# Editing a nanobody against ribosomal protein bS20

A protein rich in lysine and arginine poses an awkward chemical problem. Its long, flexible side chains offer both charged tips and greasy stems, and a binder must pay for any water it strips from those charges. The target here is such a protein, small ribosomal subunit protein bS20 from Parachlamydiales, and the binder is a 122-residue nanobody.

Target sequence: MAKDKAGDKKAPVRRPQAQKRDIQNKKRRLINKSFLSSLRTTLKQFAAAVEKGDKEAITASLKESYSMLDKGAKRGILKLNAASRKKSRLTAQASAKLA

Starting nanobody: QVQLQESGGGLVQAGDSLRLSCTTSGSLSSDYDTGWFRQAPGEEREFGASINNGGYPYYADSVKGRFTISRDNAKNTVYLQMNSLKAEDTAVYYCAALEVPRSSRGPVYLYWGQGTQVTVSS

Here is the predicted structure of the unmutated complex.
Amino acid sequence: MAKDKAGDKKAPVRRPQAQKRDIQNKKRRLINKSFLSSLRTTLKQFAAAVEKGDKEAITASLKESYSMLDKGAKRGILKLNAASRKKSRLTAQASAKLA
Amino acid sequence: QVQLQESGGGLVQAGDSLRLSCTTSGSLSSDYDTGWFRQAPGEEREFGASINNGGYPYYADSVKGRFTISRDNAKNTVYLQMNSLKAEDTAVYYCAALEVPRSSRGPVYLYWGQGTQVTVSS
Repeated sequence: MAKDKAGDKKAPVRRPQAQKRDIQNKKRRLINKSFLSSLRTTLKQFAAAVEKGDKEAITASLKESYSMLDKGAKRGILKLNAASRKKSRLTAQASAKLA
Repeated sequence: QVQLQESGGGLVQAGDSLRLSCTTSGSLSSDYDTGWFRQAPGEEREFGASINNGGYPYYADSVKGRFTISRDNAKNTVYLQMNSLKAEDTAVYYCAALEVPRSSRGPVYLYWGQGTQVTVSS
């Protein structure tokens, strides 16, 4: 009679899906951090090119910055409006120097 | 080849509004920003506002809150609505387009219109 109640004290539900999700979340955070660090470096290279007025460097770093901003938005690392805002700012800065 | 044609410049009084138009024609890439620069006498050409293909605007601090950029894709036209105009807004206003290819192989192109005069009298 009471043994059915003792059987209801089961071990906790197995946690392999929760542990797997936690590992995947940590990987995703590390990948995003690495992407954002690379983006920051590319944007610094662009800013340096603009400061120098080096038209070839401006053009090259503009292309790379656009590519990274589009990738960031596509991958969900950046919000679409944030990526678009940065691209517009880069375009304004480049246009002033490429004239 | 992209061609840009500005219109809507003129002489107005301080506090007035004016709307500039920039119509784009020719062979177009899918990726470009269109914007407005201005140049007052004896000064360097200055960024005013831009708008990308997705319709996201960006403004210089000097015009933020007074100018509104918009686009009509059906007409290939970008508008600059200029409100609360001041004497310091007097300049030649240039439409510009910056085409950045999605492929890393293509060149970056910068196109300019011929400019339209805006004069704001006190």

Every structure and binding outcome below is computed from modelled complexes, not measured. Residues are numbered sequentially along each chain, without an antibody numbering scheme. All edits are to the binder, and each variant is compared with the baseline, the best design so far. The first baseline is the starting nanobody, which the model cannot place on the target with confidence.

## Y58R

The predicted verdict on Y58R is an impaired binder. This CDR2 edit trades an aromatic ring for a positive charge, but neither version docks reliably, so no contact explains the result.

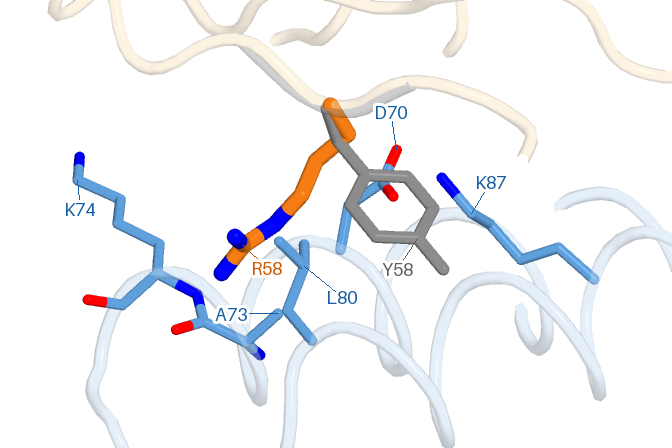
Y58R near target D70, K74 and K87, with the old binder laid onto the new pose, the old side chain gray, the new one orange and target residues blue. Only one of the repeated predictions is pictured each time, with dashes for its possible hydrogen bonds; a bond that most other predictions lack is treated as absent in the text.

## V100I

Given V100I, the model expects diminished binding. The CDR3 side chain grows by one carbon, and the pose stays too uncertain to say why that hurts.

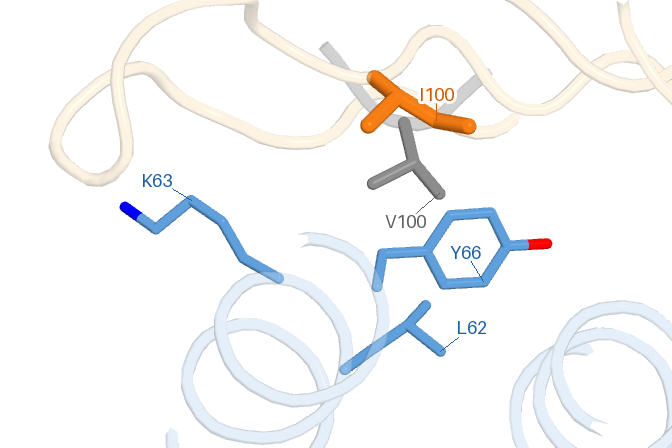
V100I with target L62, K63 and Y66.

## V100Q

With V100Q, the target is predicted to find the nanobody a looser partner. A polar amide at this CDR3 position also leaves the placement unresolved, so valine stays.

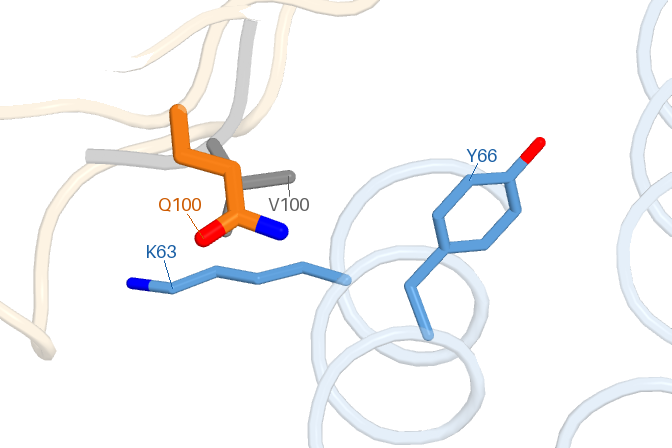
V100Q with target K63 and Y66, the old binder laid onto the new pose.

## Y56S

Y56S leaves the nanobody a weaker binder in the model. CDR2 loses a large aromatic surface, although there is still no dependable pose from which to read a cause.

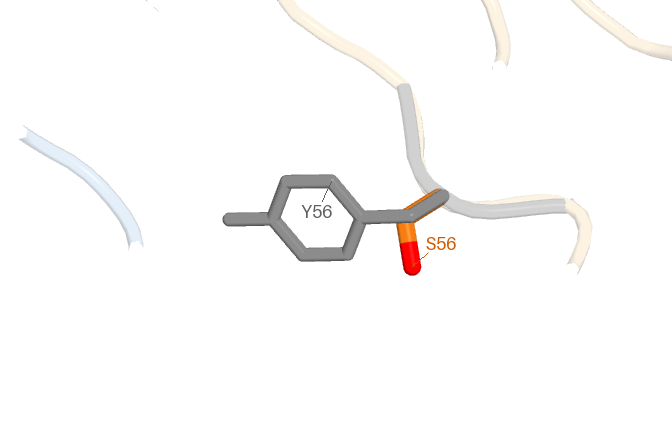
Y56S, the old binder laid onto the new pose, with no target residue close enough to draw.

## Y56F, G106L and L110M

In the variant with Y56F, G106L and L110M, predicted recognition improves over the baseline. A defined pose now emerges. In CDR2, F56 rests against target N81, S84 and R85. In CDR3, the L106 backbone hydrogen-bonds to target K63, and M110 lies against target S95.

Dropping the tyrosine hydroxyl may make the ring easier to bury, and replacing glycine may stiffen the loop, but no edit can be credited individually. All three enter the baseline.

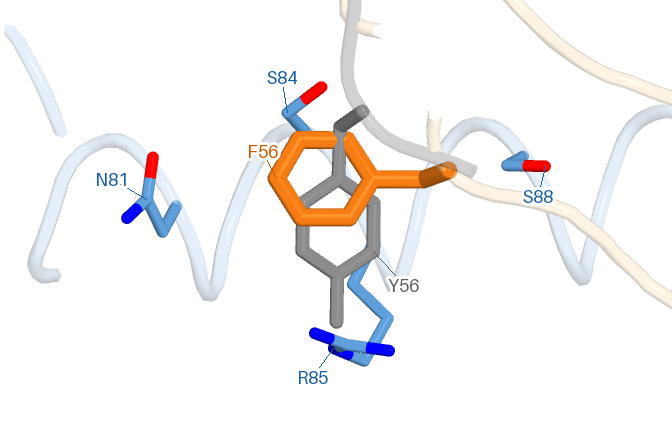
Y56F with target N81, S84, R85 and S88.

## N52Q, F56N and R105D

Together, N52Q, F56N and R105D are predicted to reduce affinity. In CDR2, N52 hydrogen-bonds to target S84, including its backbone, whereas the longer Q52 leans on target K87 instead. N56 only grazes the patch that phenylalanine covers. In CDR3, R105 brushes target K63, while D105 has no lasting contact. The CDR2 losses are plausible causes, though the edits are not separated.

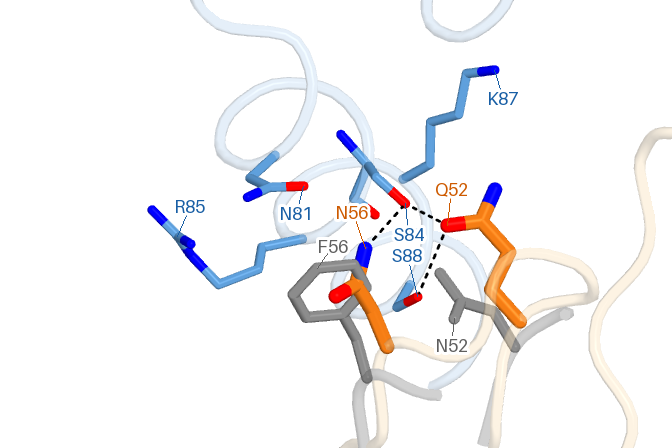
F56N and N52Q with target N81, S84, R85, K87 and S88.

## S50T

For S50T, the computed verdict is an impaired binder. S50 in CDR2 just reaches target A92, and with threonine the pose becomes uncertain. There may be little room for the added methyl group.

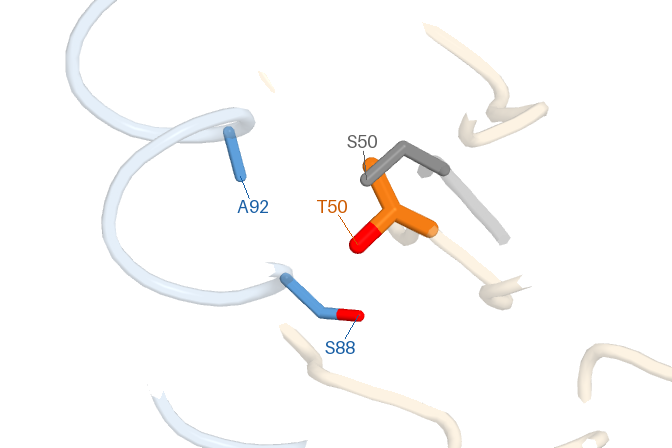
S50T with target S88 and A92.

## N52T, L98W and M110S

Given N52T, L98W and M110S, the model expects poorer binding. In the baseline, N52 bonds to target S84, L98 in CDR3 fits against target T91 and S95, and M110 also meets target S95. The variant has no reliable pose. Lost hydrogen bonds, a crowding tryptophan or a shrunken nonpolar surface could each be responsible.

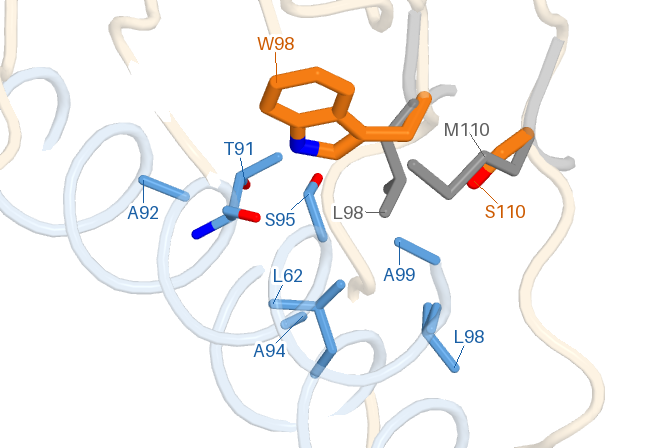
L98W and M110S laid onto the earlier pose, with target T91, S95, L98 and A99.

## S104R

S104R is predicted to give the target a tighter partner. This CDR3 position keeps its backbone hydrogen bond to target K63, and arginine adds a salt bridge to target E64. Even a basic protein has acidic spots, and reaching this one probably helps. R104 is carried forward.

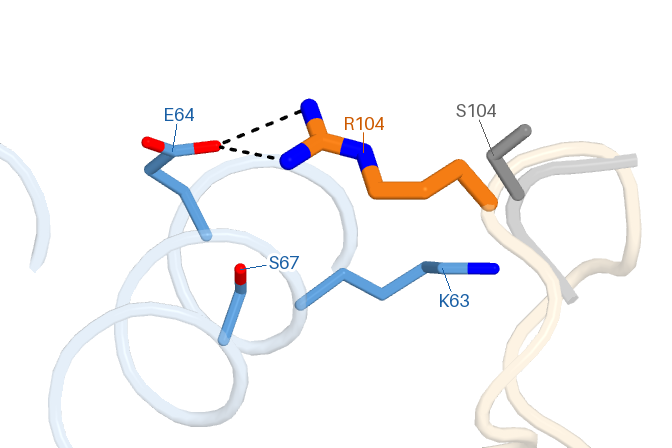
S104R with target K63, E64 and S67.

## Y58Q, P101T and V108Y

Y58Q, P101T and V108Y leave a far weaker binder in the model. Beforehand, Y58 lies against target R89 and A92, V108 in CDR3 sits on target T59 and K63, and P101 has no persistent contact. Afterwards the pose is unreliable. Losing proline could loosen CDR3 and tyrosine could crowd position 108, but this variant cannot apportion blame.

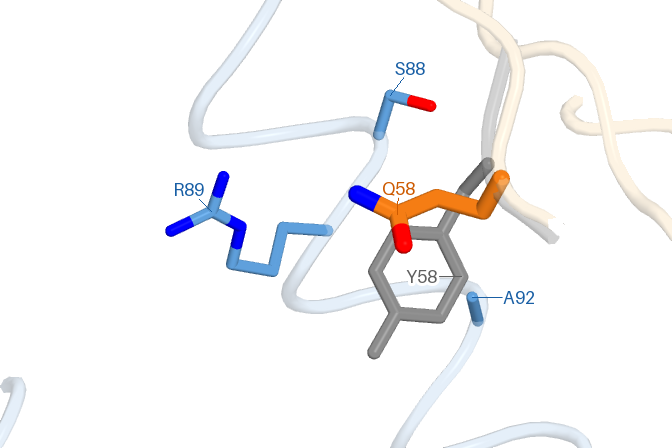
Y58Q laid onto the earlier pose, with target S88, R89 and A92.

## Y58E

In the Y58E variant, predicted recognition is far poorer than in the baseline. Glutamate might seem a natural partner for target R89, yet the tyrosine's packing on target R89 and A92 gives way to an uncertain pose. A nearby opposite charge does not guarantee a salt bridge.

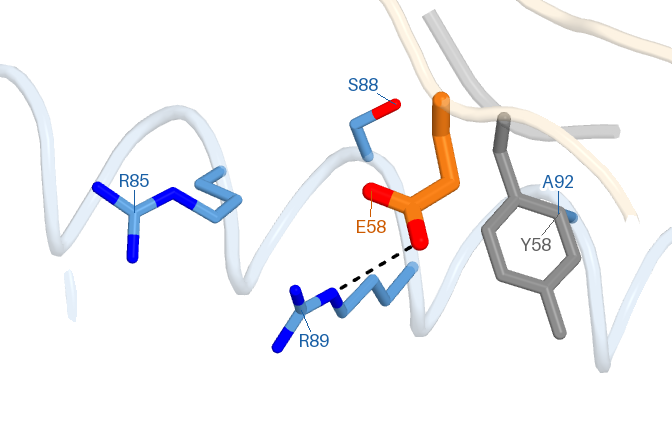
Y58E with target R85, S88, R89 and A92.

## S103R

S103R is predicted to enhance affinity over the baseline. S103 in CDR3 makes a backbone hydrogen bond to target K63, while R103 holds no consistent target contact in this model. The contacts therefore do not explain the gain. R103 joins the baseline.

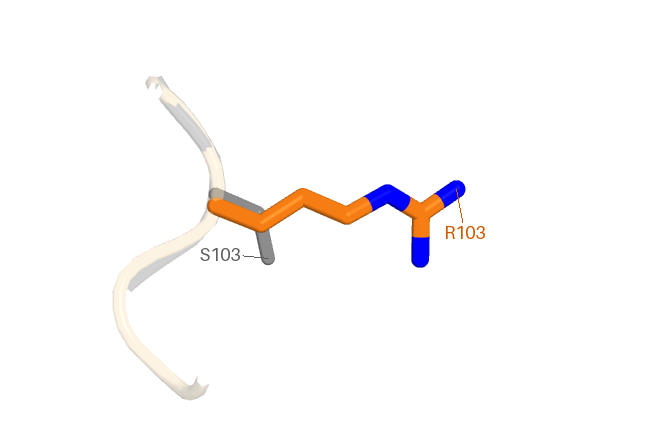
S103R, with no target residue close enough to draw.

## D33E

The predicted verdict on D33E is a greatly impaired binder. D33 in CDR1 touches target T91. Glutamate keeps that contact and also packs against and hydrogen-bonds to target S88, but binder framework residue F37 loses target A99. The longer acid may push the surfaces out of register, costing more than its new bond returns.

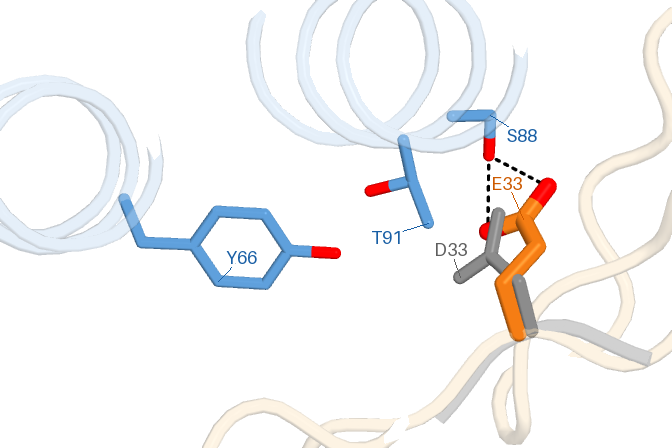
D33E with target Y66, S88 and T91.

## Y58E with R103 present

Given Y58E on the updated baseline, the model expects greatly diminished binding. Once again, packing on target R89 and A92 is replaced by an unreliable pose. The repeat suggests that a carboxylate suits this position poorly.

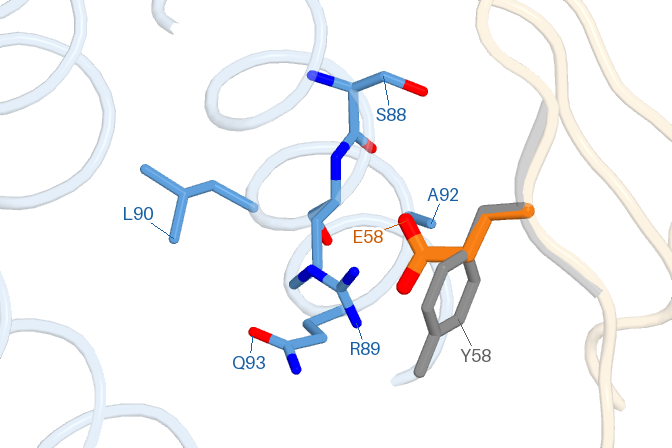
Y58E laid onto the earlier pose, with target S88, R89, A92 and Q93.

## D33S

With D33S, the target is expected to find a tighter partner. Serine retains the contact with target T91 while shedding bulk and charge. Taken with D33E, this suggests a snug site where a small neutral group costs less to bury than an acid. S33 is carried forward.

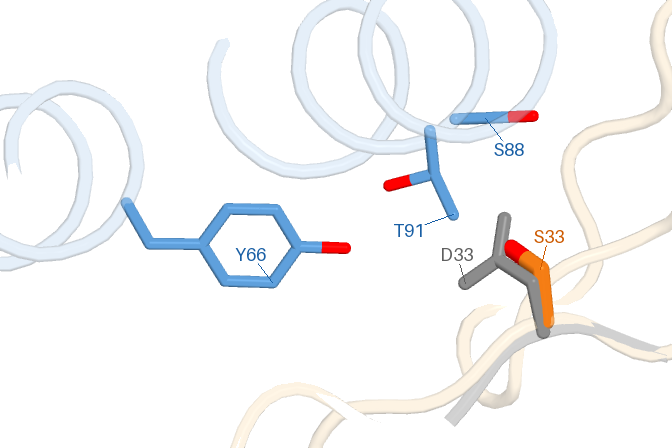
D33S with target Y66, S88 and T91.

## F56N, L106E and V108A

F56N, L106E and V108A leave a much weaker binder in the model. N56 gains a hydrogen bond to target S84 and keeps the backbone bond to target S88, but loses target N81. E106 preserves the backbone bond to target K63, while A108 holds target T59 and gives up target K63.

Elsewhere, binder L98 reaches target L98, and the binder P101 backbone bonds to target K63. However, binder F47, N52 and M110 lose packing on target A96, S88 and L98, respectively. The scattered losses seem to outweigh the gains, with no single edit isolated.

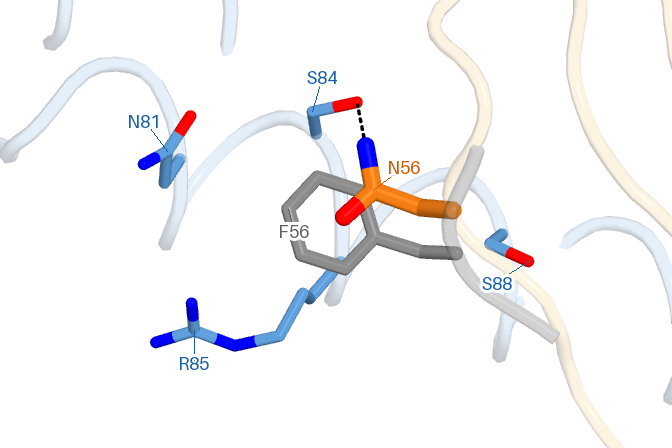
F56N with target N81, S84, R85 and S88.

## F56E

In the F56E variant, predicted recognition falls below the baseline. Glutamate still lies against target S84 and R85 and keeps the backbone bond to target S88, but loses target N81 and forms no salt bridge with target R85. A broad ring appears to cover this patch better than a smaller polar group.

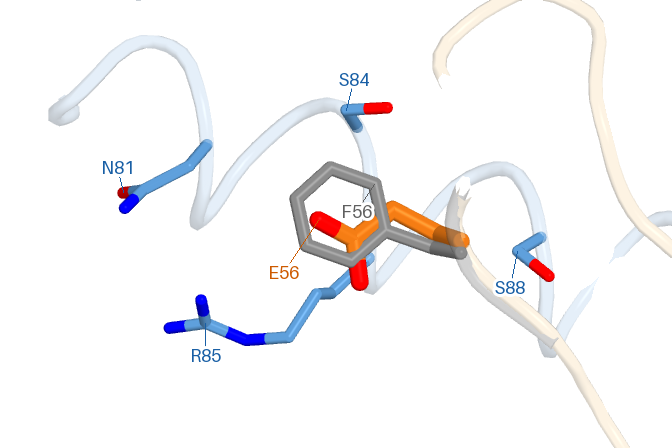
F56E with target N81, S84, R85 and S88.

## Y58Q

Y58Q alone is predicted to roughly preserve affinity. Glutamine keeps the packing on target R89 and A92 and adds target S88, while binder M110 loses target A99. The ring thus seems dispensable. This casts suspicion on glutamate's charge in Y58E, and on the CDR3 edits that accompanied Y58Q earlier. The baseline keeps tyrosine.

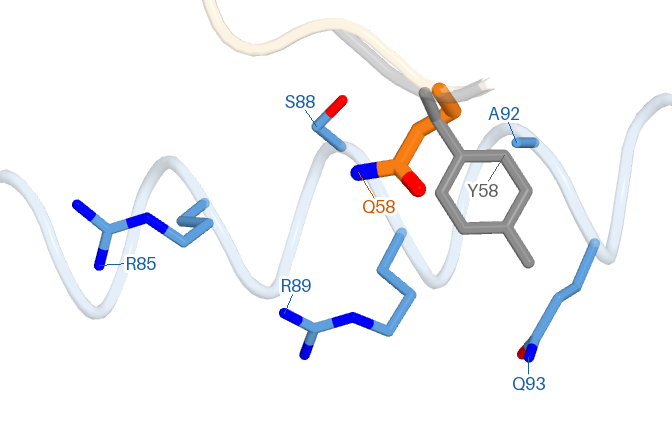
Y58Q with target R85, S88, R89, A92 and Q93.

## L106M

For L106M, the computed verdict is a roughly equivalent binder. The hydrogen bond to target K63 survives, as suits a bond made by the backbone. The salt bridge between binder R104 and target E64 disappears without a clear penalty, so its importance is uncertain. The baseline keeps leucine.

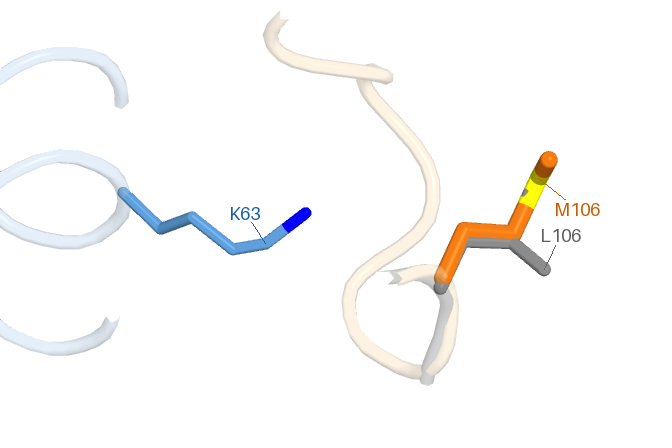
L106M with target K63.

## The resulting design

The best design carries D33S, Y56F, S103R, S104R, G106L and L110M. It is predicted to bind far better than the start, and its modelled interface is confident.

Final nanobody: QVQLQESGGGLVQAGDSLRLSCTTSGSLSSDYSTGWFRQAPGEEREFGASINNGGFPYYADSVKGRFTISRDNAKNTVYLQMNSLKAEDTAVYYCAALEVPRRRRLPVYMYWGQGTQVTVSS

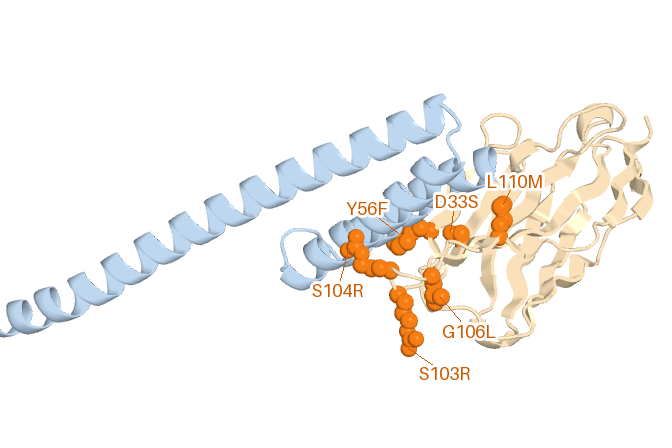
The whole final complex, with the target pale blue, the binder pale orange and the side chains that differ from the start as orange spheres.

## What this target wants from a binder

The predictions favor a binder that spans two helical stretches of the target. Along the stretch from N81 to the end of the chain, they favor phenylalanine at binder position 56, asparagine at 52 to bond with target S84, and neutral tyrosine or glutamine at 58 against target R89 and A92. Small serines suit binder positions 33 and 50. Binder L98 and M110, with framework F37, F47 and W112, supply nonpolar cover from target T91 to A99.

On the stretch from target T59 to D70, binder V100 and V108 provide compact packing, and the backbone at 103, 104 and 106 bonds to target K63 in the final model. Arginine is favored at 103 and 104, and leucine or methionine serves at 106. Binder D31 pairs with target K87 but lies near the like charge of target D70, a compromise that no variant tests.

The predictions argue against acids at binder positions 33, 56 and 58, extra bulk at 33 or 50, and trading broad packing for an isolated hydrogen bond. Despite the target's positive charge, they mostly favor well-fitted neutral side chains.